Client: What stands out on this target is a tyrosine on a strand, an aromatic side chain with greasy helix residues close by. The target is a PqqD-family chaperone of lasso peptide biosynthesis from Paenibacillaceae, and the binder is a nanobody. Numbers run sequentially along each chain.
Target sequence: MSHSLEFPNRLFTQADGNLVSDMNGEKVMLSIQSGKYYNLGEIGGRIWELIASPLSVGQITDILVNEYEVDPAECSQEVERFIQALSKEQLVRSMDALPE
Starting nanobody, the first baseline: QVQLVESGGGLVQAGGSLRLSCAASGSLLFFASLGWYRQAPGKQRELVAVIISRRRIKYADSVEGRSTISSDNAKNTVYLQLSSLKPEDTAVYYCNAVYPPFSSDDEPEDYWGQGTQVTVSS

In silico complex, binder last:
């Protein structure tokens, strides 16, 4: 039985309580709870859309590599950094892919 | 840490063309906007062209129709093709990478190359 790790076995999805606006192809988000604004940009906005359903960093990375034709290792690092930033601000929910 | 290295500048006659290159390195470039600015002596630095989020392109009015920005995303390299050059295009051309701030509490991150001189003579 594998143990869940922070990454890459963990799935991430949107937390409730956030308002998102599309501004010229980039997304800006307001957390109702904190009152803070977040500039997700175009790529971060795309990540936000993808995690409307629970996805791992690896799954998100595979999609973005195909959509943006970027280096997979670099993309994986950046996706992980972005997801960690969202998690630190309590903007995403996480869950284990393999329940114990 | 991001490093930007420009090349392709030089002396060119009016009406000529140049292709500038900017090789970017660093693990943080995926989310950056990449572009070119220029600064003539005694003038403020001004936008020439930028690729926003790896997809959207903006040009300054002064170079629209005479410039083309493009990128090779796999190589993290941005190109600026300048044509129909005029003496007023003489400037130091800088490559730039910008990361927007993540939240209202953060500051934007800017990275600049050392610049490459373009001199247009008659």
What is known about how the two meet?

Consultant: Only what modelling says: the structures and the binding outcomes alike are computed, and nothing here is measured. In the model, the nanobody's CDR3 runs beside the target strand holding that tyrosine, Tyr38, and reaches helix residues Phe82, Ala85 and Leu86. CDR1 covers Ile43, Tyr68 and Glu78, while CDR2 arginines face the acidic Glu26 and Glu42.

Client: Take F102L in CDR3 first. What does that swap do?

Consultant: It is predicted to bind about as tightly as the baseline, which stays as it is. The binder's Phe102 sits against target Tyr38, Phe82, Ala85 and Leu86, and its backbone pairs with that of Asn39. Leu102 keeps all of this, so a greasy side chain without a ring seems sufficient here.

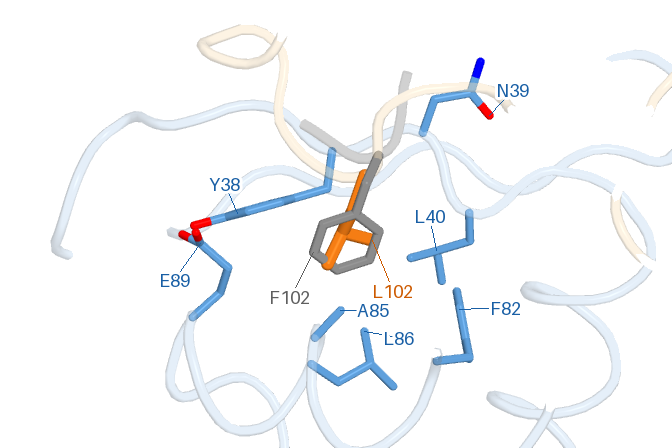
F102L on the binder, old side chain gray and new one orange, with target residues Tyr38, Phe82, Ala85 and Leu86 among those in blue. Throughout, dashed lines are the polar contacts of just the one model drawn; the text counts only contacts that most of the models share.

Client: The next design combines G26R and S27N in CDR1 with S53R and R56E in CDR2. How does it fare?

Consultant: The calculation sees no real difference, so the baseline is unchanged. The binder's Arg56 gives up salt bridges with target Glu26 and Glu42 and a hydrogen bond to the backbone of Asn24; Glu56 has no lasting contact. Arg53 gains a salt bridge with Glu26, while Arg26 lands near the target's like-charged Arg81. Asn27 makes only slight contacts, as Ser27 does. The new salt bridge may offset part of the loss, but the whole pose shifts and the four swaps can't be separated.

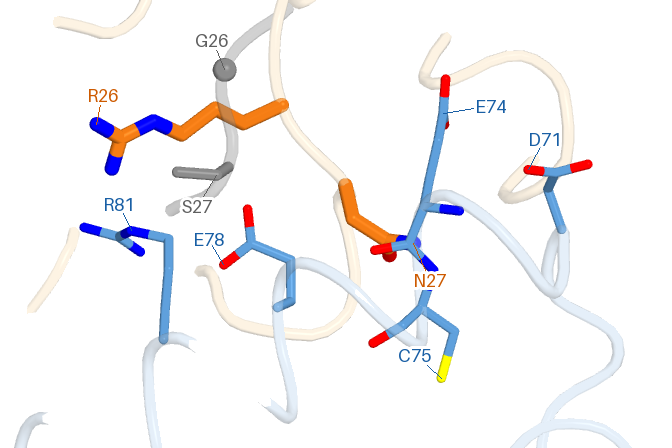
G26R and S27N, with the old binder laid onto the new pose, near target residues Asp71, Glu74, Cys75, Glu78 and Arg81.

Client: And R55S alone, in CDR2?

Consultant: Predicted binding is again level, and the baseline holds. Arg55 forms a salt bridge with target Glu42 and rests on Tyr68; Ser55 is too short to do either. Leu28 in CDR1 shifts toward target Val70, Glu74 and Cys75, and that added greasy contact perhaps makes up for the lost charge pair.

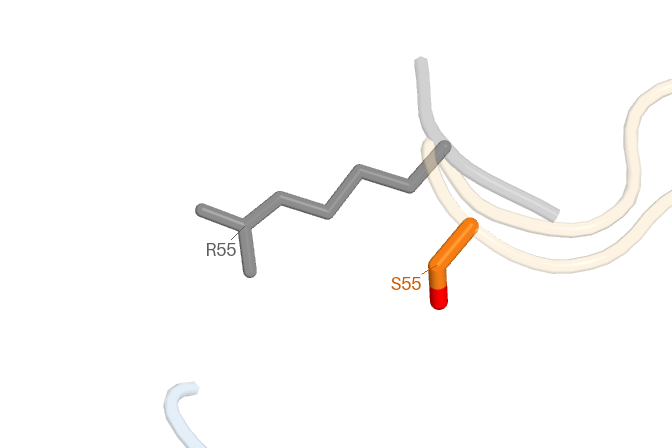
R55S, with the old binder laid onto the new pose; no target residue is close enough to be drawn.

Client: What about Y99R in CDR3?

Consultant: This one comes out ahead in the prediction and becomes the baseline. The contacts don't explain why: Tyr99 has no lasting contact, and Arg99 sits near target Arg81, where two positive charges should repel. Elsewhere, Leu29 gains Ile43, and Phe30 trades Tyr68 and Val70 for Ile47 and Phe82.

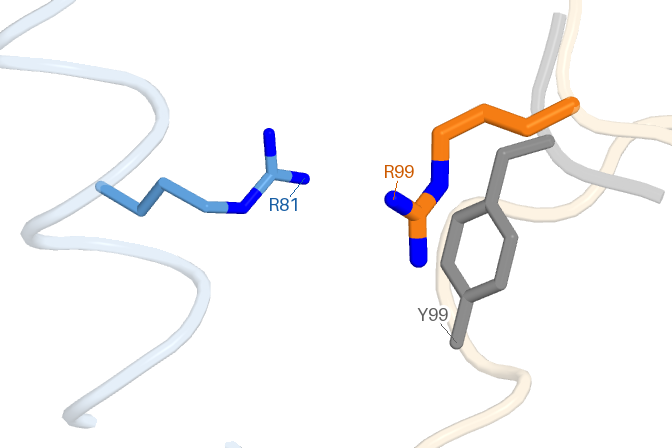
Y99R beside target residue Arg81.

Client: From that baseline, consider L29F and F31R in CDR1 with R99Y and P101G in CDR3.

Consultant: That design is predicted to bind more weakly, so the baseline stands. Leu29 leaves target Ile43, and Phe29 meets Glu74 only lightly. Arg31 gains a hydrogen bond to the backbone of Asn39 and rests on Phe82. R99Y reverses the previous swap, and Gly101 loses the backbone hydrogen bond that Pro101 makes to Asn39. Losing greasy contact at Ile43 may contribute, though no single swap can be blamed.

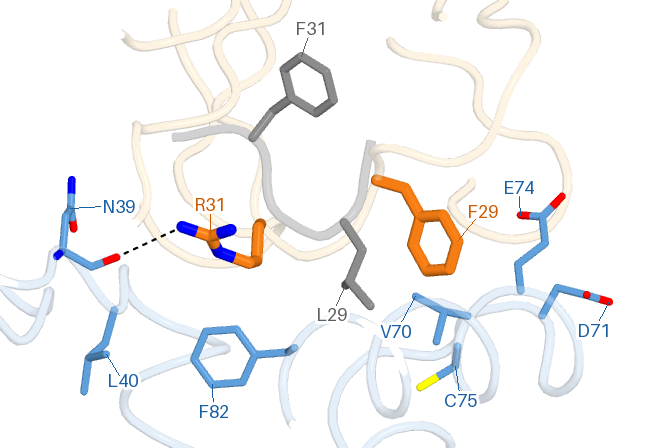
L29F and F31R near target residues including Asn39, Glu74 and Phe82.

Client: Now L29F again, with F30M in CDR1 and S104D and D105S in CDR3.

Consultant: The calculation disfavors it, and the baseline remains. Phe29 again loses target Ile43. Met30 keeps Ile43 and Glu78 but exchanges Ile47 and Phe82 for Leu64, Val70 and Cys75. In CDR3, Asp104 no longer pairs with the backbone of Tyr37, and Ser105 cannot replace Asp105's salt bridge with Lys36. The lost backbone pairing is a plausible cost, but the swaps come as a group.

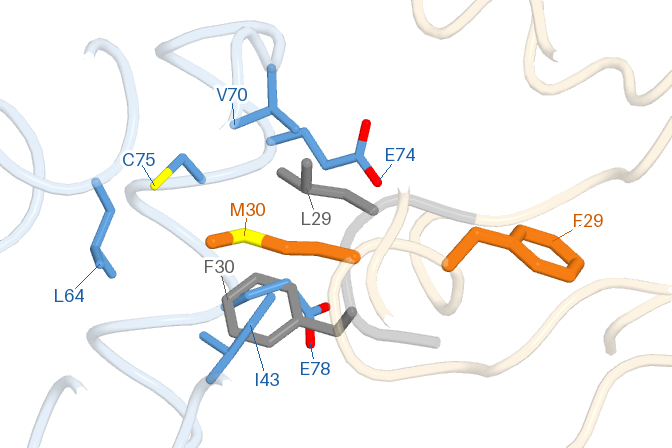
F30M and L29F, with the old binder laid onto the new pose, near target residues including Ile43, Val70, Glu74 and Glu78.

Client: How does F30L in CDR1 do with R54Q in CDR2 and S104P in CDR3?

Consultant: It is much less likely to bind, by the model, and the baseline is kept. In that baseline, Phe30 covers target Ile43, Ile47, Glu78 and Phe82, Arg54 rests on Ile43, and Ser104 pairs with Tyr37's backbone. The model can't place the new design reliably, so its contacts can't be read. Proline generally suits strand-like pairing poorly, which may matter at 104, but nothing here isolates it.

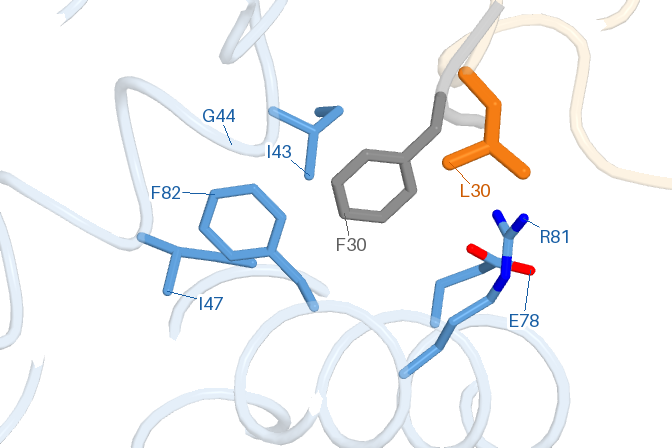
F30L near target residues including Ile43, Ile47, Glu78 and Phe82.

Client: S103I, also in CDR3, is a single swap. Its outcome?

Consultant: It is predicted to improve binding, and Ile103 joins the baseline. Ser103 already lies against target Tyr38; Ile103 does too, and also reaches Glu89. Its larger, greasier side chain probably suits the tyrosine better than serine's small polar one. The gain comes even though neighboring Asp105 loses its salt bridge with Lys36.

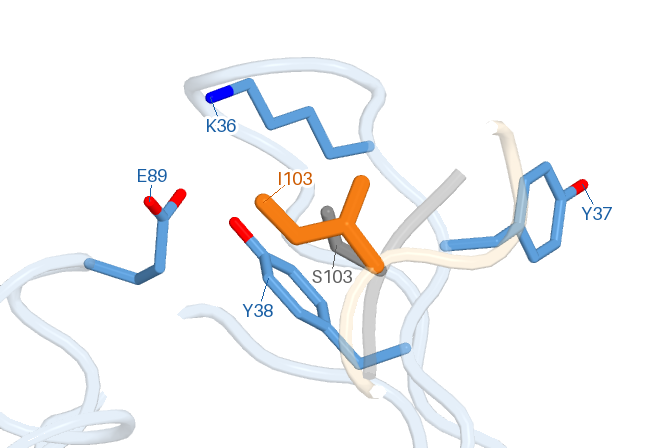
S103I near target residues Lys36, Tyr37, Tyr38 and Glu89.

Client: Does S104R, next door, change anything?

Consultant: Yes, it comes out behind in the prediction, so Ser104 stays in the baseline. Arg104 keeps the backbone pairing with target Tyr37 and the contact with that residue. It loses the serine side chain's hydrogen bonds to Tyr37's backbone and to Asn39, a likely part of the cost in this setting.

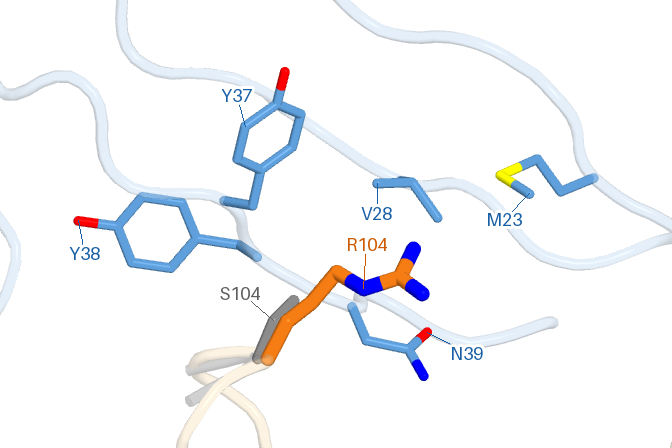
S104R near target residues including Val28, Tyr37, Tyr38 and Asn39.

Client: And F30L with nothing else changed?

Consultant: Binding is predicted to be far weaker, and the baseline keeps Phe30. That ring touches target Ile43, Ile47, Glu78 and Phe82, whereas Leu30 holds on only to Glu78. Framework Asn73 also loses its hydrogen bond to the backbone of Tyr68. The smaller side chain seems to leave greasy target surface uncovered here.

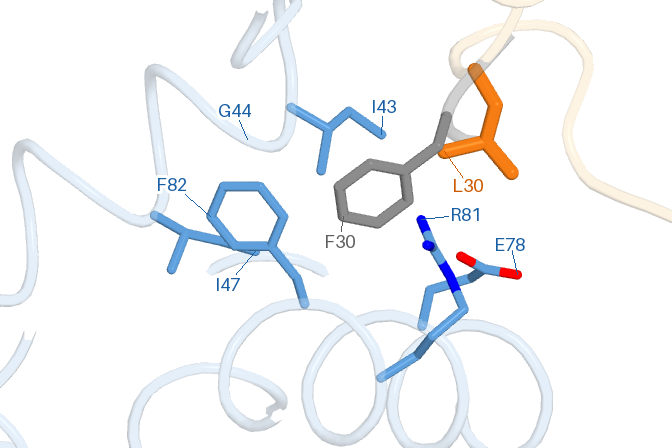
F30L alone, near target residues including Ile43, Ile47, Glu78 and Phe82.

Client: Suppose S27I and F30L in CDR1 come together with F102L and S104R in CDR3.

Consultant: The calculation favors this group, and all four swaps enter the baseline. Leu30 now meets target Ile43, Tyr68 and Val70, a different greasy patch from the one Phe30 covers. Leu102 keeps Tyr38, Ala85, Leu86 and the pairing with Asn39, but not Phe82. Arg104 still pairs with Tyr37, while Ile27 has only light contacts. Leu30's new setting may be why it is tolerated now. F30L and S104R each do worse alone, so the benefit depends on context, and no one swap earns the credit.

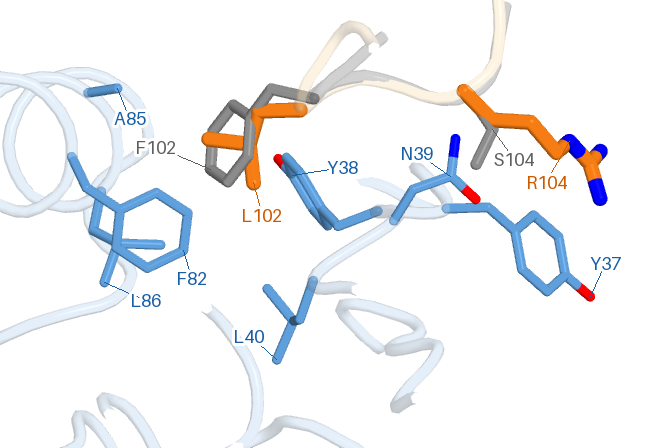
F102L and S104R near target residues including Tyr37, Tyr38, Asn39, Phe82 and Leu86.

Client: What if CDR2 then takes R54G?

Consultant: Predicted binding holds steady, and the baseline keeps Arg54. The arginine has a salt bridge with target Glu42 and lies against Tyr68; Gly54, lacking a side chain, has neither. That charge pair seems to add little overall, perhaps because it is exposed to water.

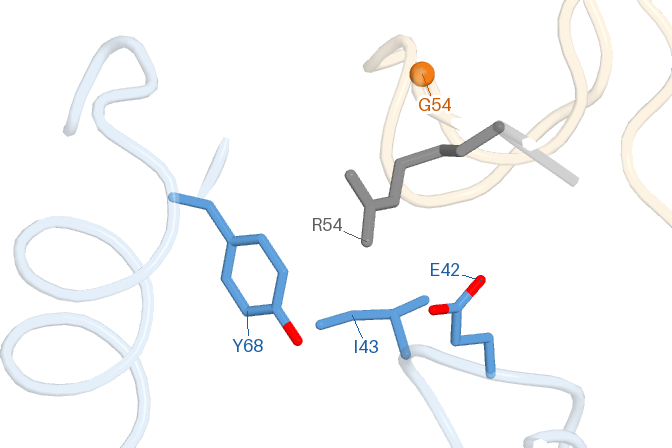
R54G near target residues Glu42, Ile43 and Tyr68.

Client: Then G26N and F31M in CDR1, with E107P in CDR3?

Consultant: The model expects tighter binding, and the three swaps are carried forward. Asn26 keeps the backbone hydrogen bond that Gly26 makes to target Glu74. Met31 stays on Ile43 and Glu78 but leaves Ile47, and position 107 has no lasting contact before or after. These contacts don't account for the gain, nor do they show which swap brings it.

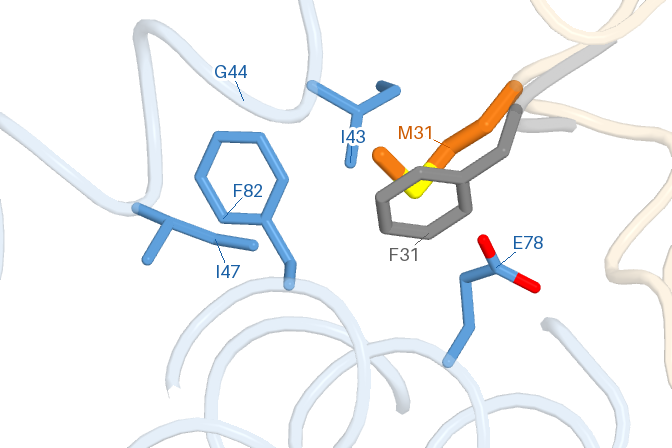
F31M near target residues including Ile43, Ile47, Glu78 and Phe82.

Client: Next, L30P in CDR1, S53H in CDR2 and P101L in CDR3.

Consultant: This design is predicted to impair binding badly, so the baseline is untouched. Pro30 keeps target Ile43 and Val70 but loses Tyr68. His53 gains a hydrogen bond to Glu26, and Leu101 preserves the backbone hydrogen bond to Asn39. Leu28 loses its own to Glu78. Rigid proline may disturb CDR1, though the three swaps aren't tested apart.

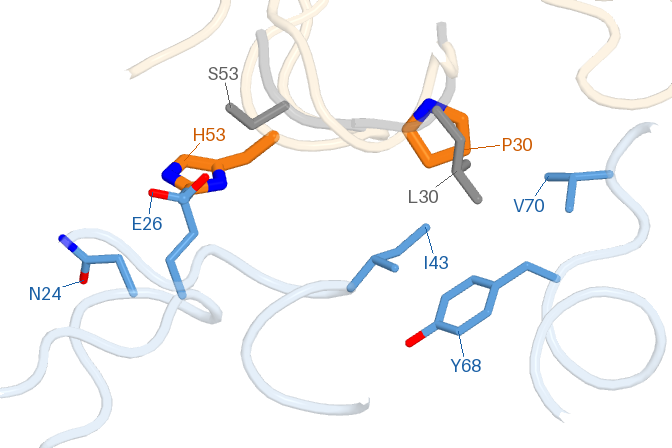
L30P and S53H near target residues Asn24, Glu26, Ile43, Tyr68 and Val70.

Client: How about N26D, M31F and L102F together?

Consultant: They are less likely to bind than the baseline, by the model, and it stays put. Phe31 keeps target Ile43 and Glu78, and Phe102 even adds Glu89 and Leu91. Asp26 retains the backbone hydrogen bond to Glu74 but brings a negative charge close to that acid. Repulsion there may outweigh the added contact, though the group leaves this unproven.

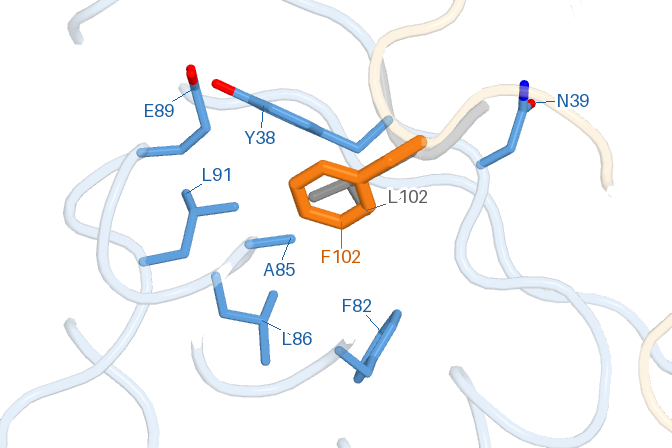
L102F near target residues including Tyr38, Phe82, Leu86, Glu89 and Leu91.

Client: And S53A by itself in CDR2?

Consultant: The prediction barely moves, and the baseline remains. Both Ser53 and Ala53 only graze target Glu26, so the serine's polar group appears to do little.

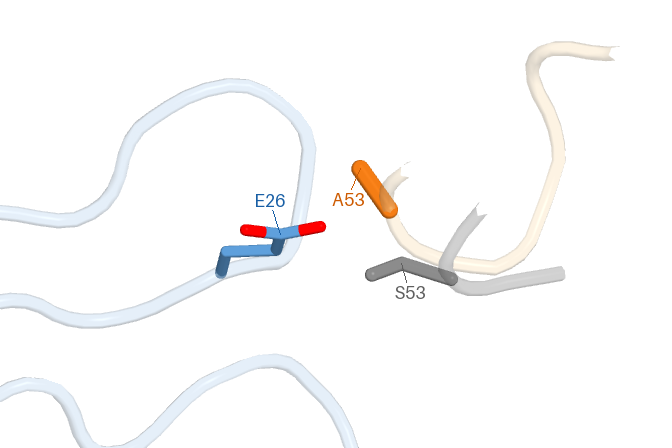
S53A near target residue Glu26.

Client: Which design stands as the overall best?

Consultant: The baseline that carries G26N, S27I, F30L, F31M, Y99R, F102L, S103I, S104R and E107P. It is predicted to bind far more tightly than the starting nanobody. In its modelled complex, Arg99 forms a salt bridge with target Glu78 while still lying near Arg81.
Final nanobody: QVQLVESGGGLVQAGGSLRLSCAASNILLLMASLGWYRQAPGKQRELVAVIISRRRIKYADSVEGRSTISSDNAKNTVYLQLSSLKPEDTAVYYCNAVRPPLIRDDPPEDYWGQGTQVTVSS

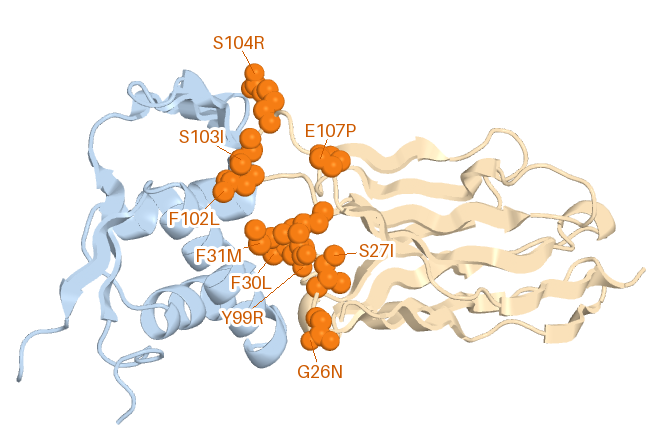
The whole final complex, target pale blue and binder pale orange, with the side chains that differ from the start as orange spheres.

Client: So what does this target want from a binder?

Consultant: The predictions favor a greasy CDR3 over Tyr38 and its helix neighbors. Position 102 accepts leucine or phenylalanine, and 103 prefers isoleucine to serine. Backbone pairing with Asn39 and Tyr37 is worth preserving; designs with aspartate or proline at 104 do poorly, though always alongside other swaps. Arginine is favored over tyrosine at 99, with Glu78 a possible partner.

In CDR1, position 30 needs a greasy side chain matched to its surroundings: phenylalanine in the earlier setting, leucine in the final one. Proline there is a risk, as is aspartate at 26 beside Glu74, but neither is tested alone. CDR2 is more forgiving, since R55S, R54G and S53A each leave predicted binding about level. Its salt bridges look less decisive than greasy contact at Tyr38 and Ile43.